# Editing a minibinder against a tail assembly chaperone

The target is a tail assembly chaperone: MTAAAQNDIIAQARRRYLAANPLRINSAPTVDIASGKPGEPFRIPNIGDMQIIGCKLGMEYLAICHDDDAVQEWINTAMAIMKDPGLLGILFANVFRGVNVVIGNMIEGAGARTRMQQLAAEAWSRDFSEPFPSEDDDTADYAPETEPW

The starting minibinder is: MIKRVVKSLLKDEKDQELIAMVVEAYLKEIGKTEDSVSEDFVRDVALAAIIWYSKKGKKFEFKD

Predicted structure:
């Protein structure tokens, strides 16, 4: 079975789940700051549903993360599930909660923890404002390091 | 547990009390108790409440 065929099977399972389990909406109570009395209720997605969907999205990501087009479709799906961009942060927090132990165990099992730490340190140390190096970079690469940003 | 979670997010004690009250009210509305939900569930409700008040102009100071 090809990688594209596996991605289709996963996407079909996701679509079936979301159709059968639409994200519920709760009307949550609030407090009026000025008076301390009950405020206007607000409608938010069911937090339990967001947590479950986040975990499932996280497992899907692990299966497709090597495929840039599949990742983009995954992101678009997450945005379409959440109508409110402010709540995407909560959904993505649950994606990470859903996979962090699995990813952590895989990194430890592969003996790759030190390498991942090194890559992370290098990523924060690297200056991404510079052009990517090229074959003729030696002739052009010196001038800017001593210049203002 | 609610107070501990909210305290971990916010610096100001009055803000902590406001958000904790809303989290407690939300749990009551959905028929749950503090003992029946996770800290992550409480944190997500607290963040949703913080977002709601922030859209209405309230400023929160978050812990580091």
């Amino acid at each position: 079975m090809t990688a594209a065929a596996q991605n289709d099977i996963i996407a079909q399972a996701r679509r079936r789940y979301l159709a059968a389990n639409p994200l519920r909406i709760n009307s949550a109570p609030t407090v009026d700051i000025a008076s301390g009395k009950p405020g206007e209720p607000f409608r938010i997605p069911n937090i339990g549903d967001m947590q479950i969907i986040g975990c499932k999205l996280g497992m899907e990501y692990l299966a497709i993360c090597h495929d840039d087009d599949a990742v983009q479709e995954w992101i678009n799906t997450a945005m379409a599930i959440m109508k409110d961009p402010g709540l995407l942060g909560i959904l993505f927090a649950n994606v990470f909660r859903g996979v962090n132990v699995v990813i952590g165990n895989m990194i430890e099992g592969a003996g790759a923890r030190t390498r991942m730490q090194q890559l992370a340190a290098e990523a924060w140390s690297r200056d991404f404002s510079e052009p990517f190096p090229s074959e003729d970079d030696d002739t052009a690469d010196y001038a800017p390091e001593t210049e203002p940003w | 547990m609610i107070k501990r979670v909210v305290k971990s997010l916010l610096k100001d004690e009055k803000d902590q009390e406001l958000i904790a009250m809303v989290v407690e009210a939300y749990l009551k509305e959905i028929g749950k108790t503090e003992d029946s939900v996770s800290e992550d569930f409480v944190r997500d409700v607290a963040l949703a409440a913080i977002i709601w008040y922030s859209k209405k102009g309230k400023k929160f100071e978050f812990k580091d």

Nothing here has been measured, as the structures and outcomes alike are computed predictions.

## D44L

The starting design is the first template. Its Asp44 forms a salt bridge with target Arg97, hydrogen-bonds to Gln51 and Asn94, and touches Ile90. With leucine there, predicted binding shows a loss. Leu44 rests against target Ile47, Gln51 and Ile90, but these contacts probably cannot repay the missing polar bonds.

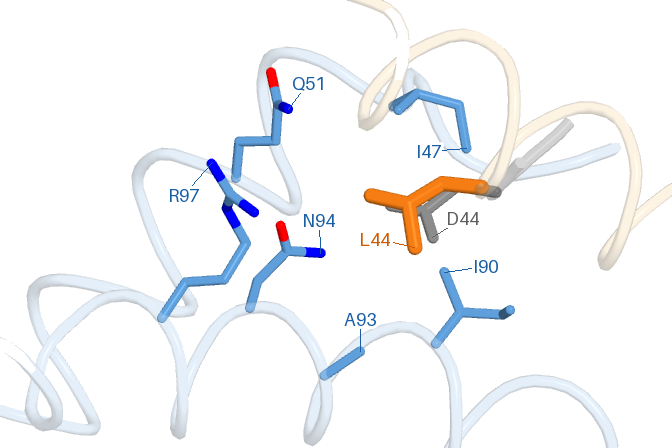
D44L, with the old side chain gray, the new one orange, and target residues including Gln51, Asn94 and Arg97 blue. Dashes in these pictures mark polar contacts in a single prediction; the text counts only contacts that most of the models share.

## Y26V

Binder Tyr26 hydrogen-bonds to target Asn26 and touches Ala28, Ile44 and Ile47. The forecast for Y26V: probably a neutral change. Valine loses the bond but meets target Ala28 and Phe42, which may compensate.

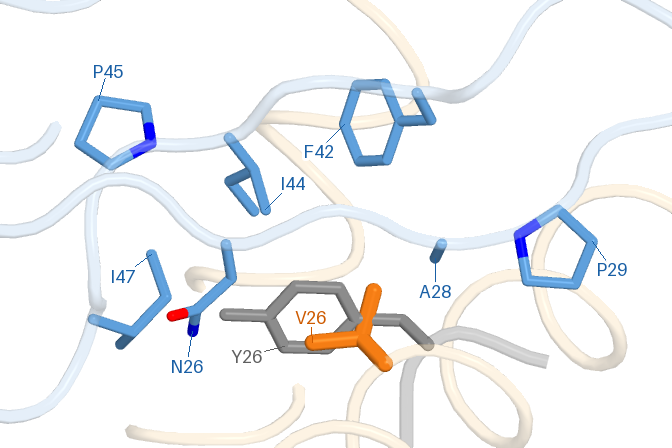
Y26V among target Asn26, Ala28 and Phe42.

## I51L

Binder Ile51 only grazes target Gly86, Leu87 and Ile90. Given I51L, the binder is expected to bind about as well as before. Leucine settles against target Gly86 and Leu87, but this closer fit apparently adds little.

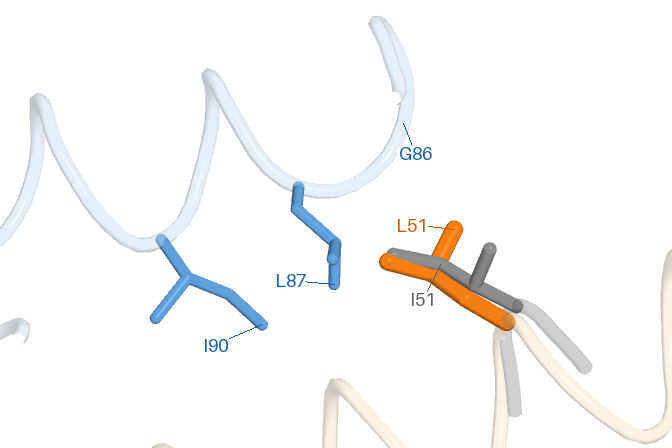
I51L beside target Gly86, Leu87 and Ile90.

## A48Y

Ala48, on the binder's third helix, faces target Ile44. A48Y is predicted to be unfavorable for binding. The ring reaches target Phe42, Ile44, Leu87 and Ile90, while binder Asp44 loses its bond to target Gln51. The bulk may nudge the helix out of place.

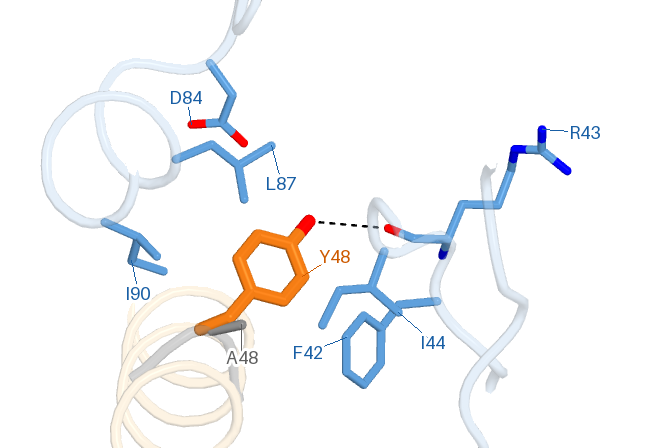
A48Y among target Phe42, Ile44, Leu87 and Ile90.

## W52I

Binder Trp52 lies against target Thr30 and Phe42. The isoleucine candidate comes out level with the template in predicted binding. Ile52 touches target Phe42 and Ile44, suggesting that a large ring is dispensable here.

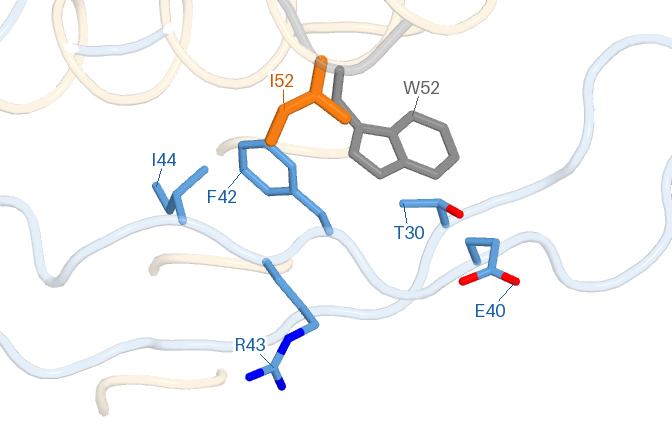
W52I near target Thr30, Phe42 and Ile44.

## I51W

Tryptophan replaces binder Ile51, which skims target Gly86, Leu87 and Ile90. The predicted verdict: probably neutral. The ring contacts target Ile44, Asp84, Gly86 and Leu87, but binder Lys55 loses its salt bridge to target Asp84, and binder Ala25 leaves target Pro29. The gains and losses may cancel.

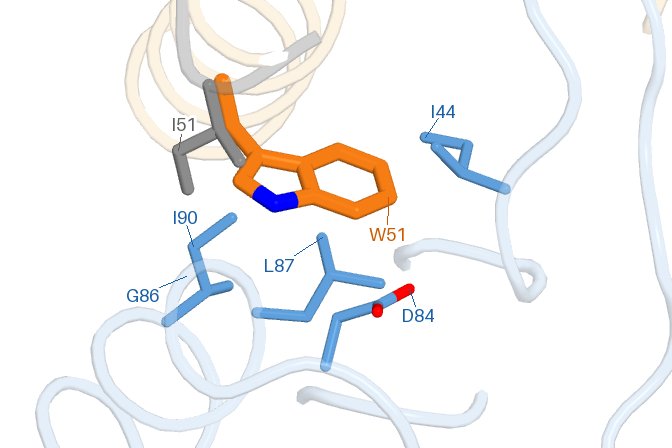
I51W with target Ile44, Asp84, Gly86 and Leu87.

## E29A+V45K

Binder Glu29 touches target Pro29, and binder Val45 touches target Ile47. With both edits, the binder is expected to bind far worse. No reliable arrangement of the complex emerges, so there are no contacts to read. Forcing a charge against a hydrophobic surface is a plausible cause, though neither edit is tried alone.

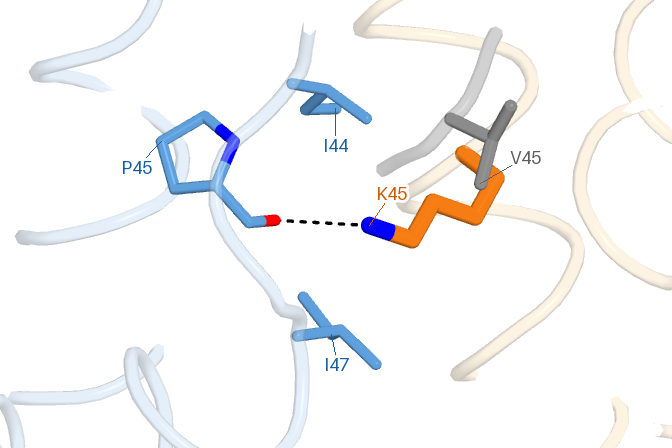
V45K with target Ile44, Pro45 and Ile47.

## A48Y+Y53W

Binder Ala48 contacts target Ile44, while binder Tyr53 hydrogen-bonds to the target's Val31 backbone and leans on Ile33. The pair is unfavorable for modelled binding. Tyr48 gains hydrophobic contacts and a bond to the target's Arg43 backbone, and Trp53 trades the old partners for target Thr30. Since A48Y also fares worse alone, the effect of Y53W is unclear.

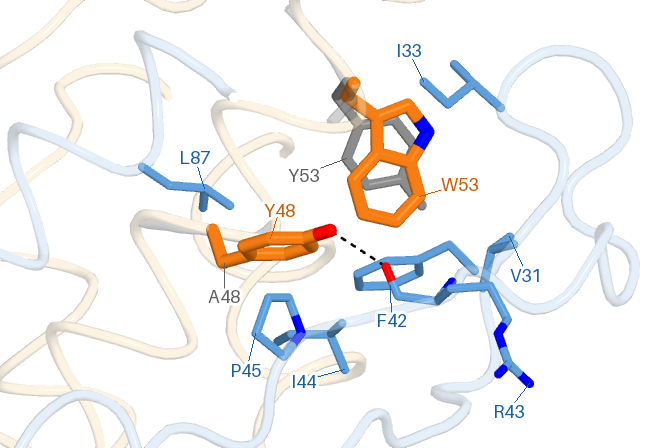
A48Y+Y53W among target Val31, Ile33, Phe42 and Arg43.

## E29S+W52Y

Binder Glu29 meets target Pro29, and binder Trp52 meets target Thr30 and Phe42. In predicted binding, this candidate is on a par with the template. Both replacements keep those contacts, and Tyr52 adds a hydrogen bond to the target's Glu40 backbone, with no evident net benefit.

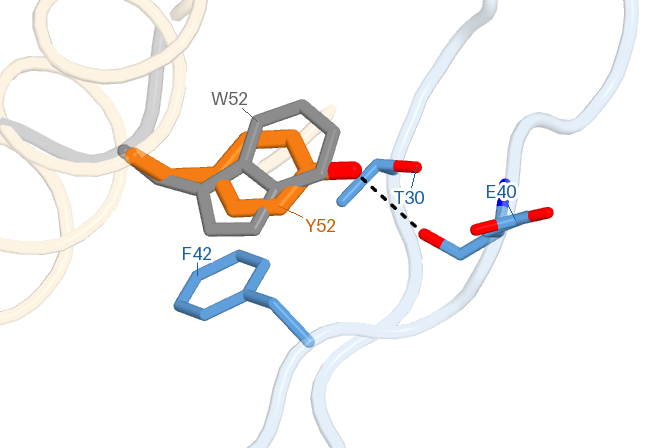
W52Y beside target Thr30, Glu40 and Phe42.

## D40N+W52H

Binder Asp40 forms a salt bridge with target Arg97, while binder Trp52 covers target Thr30 and Phe42. The prediction for this pair: probably a better binder. It becomes the template.

Asn40 still touches target Arg97, without the salt bridge. His52 keeps tryptophan's partners and bonds to the backbone of target Glu40, a residue that binder Lys56 now also reaches. A compact polar ring may suit this target loop, but the credit cannot be divided, and tyrosine makes the same bond in a neutral candidate.

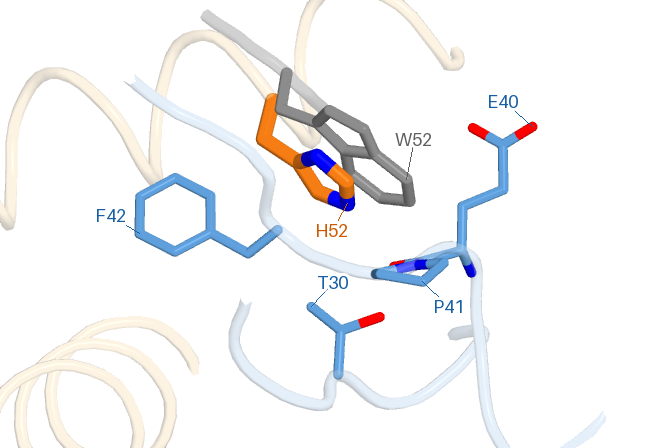
W52H beside target Thr30, Glu40 and Phe42.

## N40D+F41Y

In the new template, Asn40 touches target Arg97 and Phe41 touches target Ile47. Given N40D+F41Y, the binder is expected to bind much the same. The salt bridge returns, and tyrosine keeps the ring's contact. This hints that removing the charge at position 40 is not what drives the previous gain.

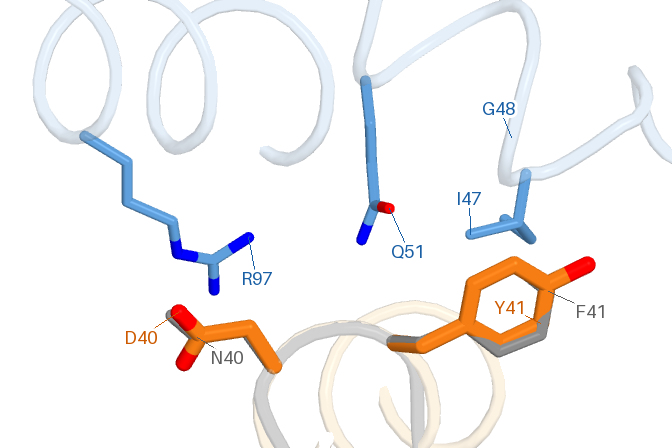
N40D+F41Y near target Ile47, Gln51 and Arg97.

## D44Y

Binder Asp44 holds its polar links to target Gln51, Asn94 and Arg97, beside Ile47 and Ile90. D44Y is predicted to hurt binding. Tyrosine lies against target Ile47, Ile90, Ala93 and Asn94 but makes none of those links, which likely explains the loss.

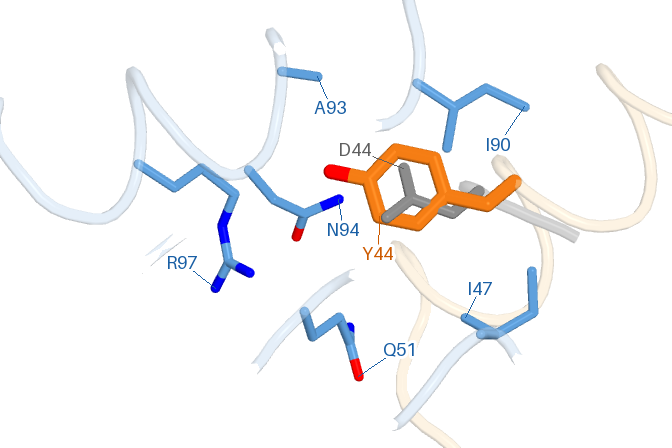
D44Y among target Gln51, Ile90, Asn94 and Arg97.

## D44F

Phenylalanine replaces the same binder aspartate, the partner of target Gln51, Asn94 and Arg97. The result is a large loss in predicted binding. The ring touches target Gln51, Ile90, Ala93 and Asn94, and binder Leu47 parts from target Ile90. All three replacements are larger and uncharged, suggesting that this site needs a small, charged hydrogen-bond acceptor.

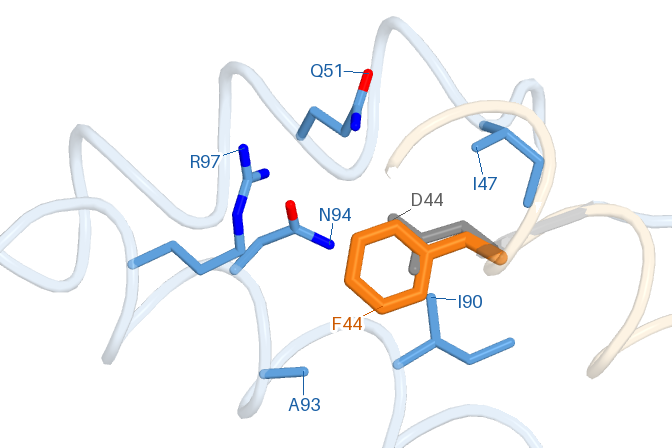
D44F among target Gln51, Ile90, Asn94 and Arg97.

## F41Q

Binder Phe41 rests on target Ile47. The forecast for F41Q: probably a better binder, and the edit joins the template.

Glutamine keeps that contact and hydrogen-bonds to target Gln51, which binder Asp44 releases. Binder Tyr26 moves its hydrogen bond from target Asn26 to the Pro45 backbone, binder Val45 reaches target Phe42, and binder Arg43 is no longer near the like-charged target Arg97. Both the new bond and this wider settling may contribute.

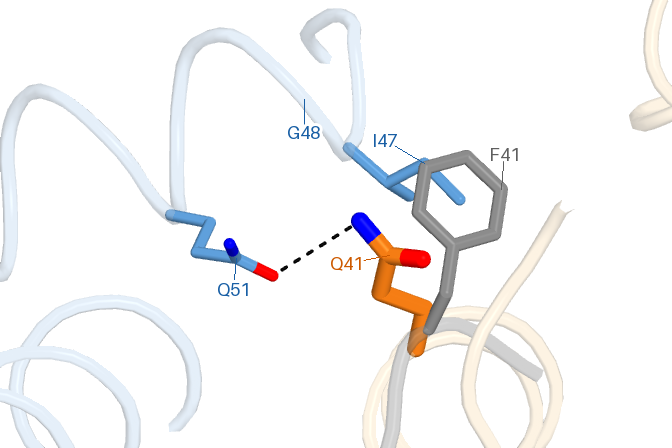
F41Q beside target Ile47, Gly48 and Gln51.

## K56Q

Binder Lys56 now forms a salt bridge with target Glu40. Given K56Q, the binder is expected to bind better, so this edit is also carried forward. Glutamine hardly reaches target Glu40, and the contacts do not explain the gain.

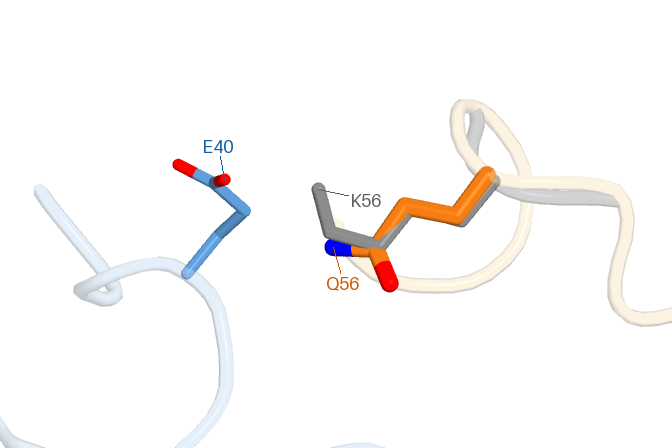
K56Q near target Glu40.

## A25Y+A49V

Ala25, on the binder's second helix, touches target Pro29, and Ala49, on its third, touches target Phe42. Together the edits are strongly unfavorable for predicted binding. The larger residues keep the same partners, while binder Arg43 again approaches target Arg97. Either could be crowding a close fit.

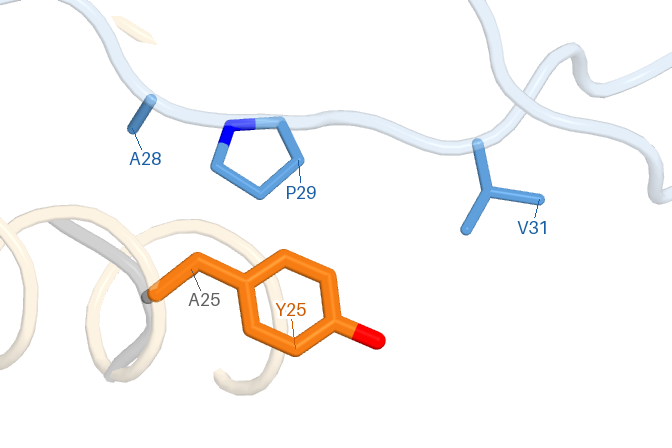
A25Y beside target Ala28, Pro29 and Val31.

## E29S+Q41F

Binder Glu29 now touches target Ser27, while binder Gln41 contacts target Ile47 and bonds to Gln51. Modelled binding for this candidate falls far below the template's. Ser29 bonds to the target's Ser27 backbone, but Phe41 cannot bond to Gln51, and binder Tyr26 and Arg43 resume their earlier contacts. Undoing F41Q is the likelier cause, although E29S may share the blame.

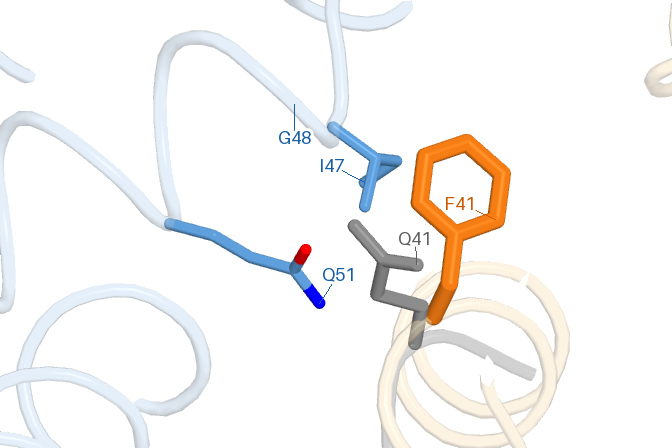
Q41F beside target Ile47, Gly48 and Gln51.

## A25V

Binder Ala25 sets its methyl group against target Pro29. The prediction for A25V: probably a much worse binder. Valine keeps that contact, but binder Val22 loses target Thr30, and binder Glu29 slides from target Ser27 to Pro29. Even modest bulk seems to shift the helix, consistent with the candidate containing A25Y.

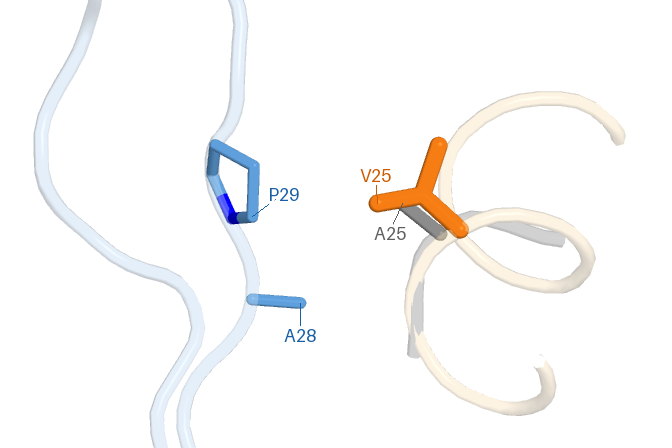
A25V beside target Ala28 and Pro29.

## K58E

Lys58, in a binder loop, lies against target Ile33. K58E is computed to be neutral for binding. Glutamate keeps the contact, which probably depends on the side chain's carbon atoms more than its charge.

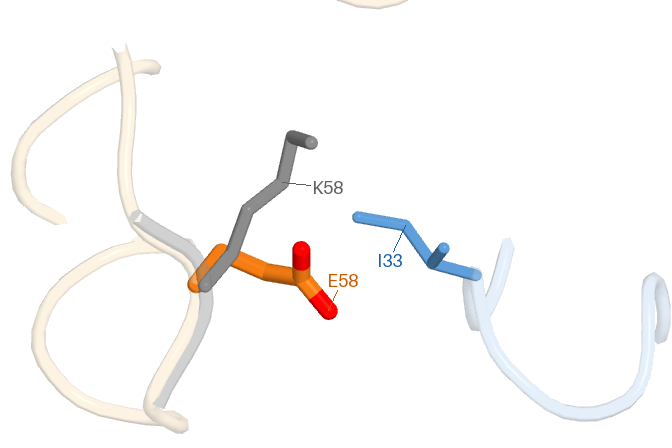
K58E near target Ile33.

## The final design: D40N+F41Q+W52H+K56Q

The best design overall is: MIKRVVKSLLKDEKDQELIAMVVEAYLKEIGKTEDSVSENQVRDVALAAIIHYSKQGKKFEFKD

It is predicted to bind far better than the starting design, and its interface is modelled with confidence.

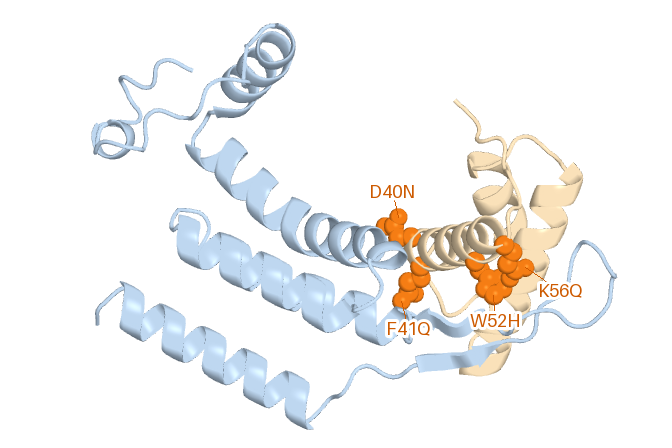
The final complex, with the target pale blue, the binder pale orange, and side chains that differ from the start as orange spheres.

## What this target wants from a binder

The predictions favor a close hydrophobic fit from the binder's second and third helices. Binder Tyr26, Val45, Ala48 and Ala49 cover the target patch of Phe42, Ile44 and Ile47. Binder Leu18, Met21, Val22, Ala25 and Tyr53 follow the target loop from Pro29 to Ile33.

Beside these contacts, the predictions favor polar side chains: aspartate at binder position 44 for target Asn94 and Arg97, and glutamine at 41 for target Gln51. Near target Glu40, glutamine is preferred to lysine at binder position 56, and histidine at 52 is favored when it arrives with Asn40. Binder positions 26, 51 and 58 tolerate the replacements tried.

The predictions argue against hydrophobic or aromatic replacements for binder Asp44, extra bulk at Ala25 or Ala48 and, less certainly, a charge at Val45. Where the fit is already close, they favor a small side chain even when a larger one touches more of the target.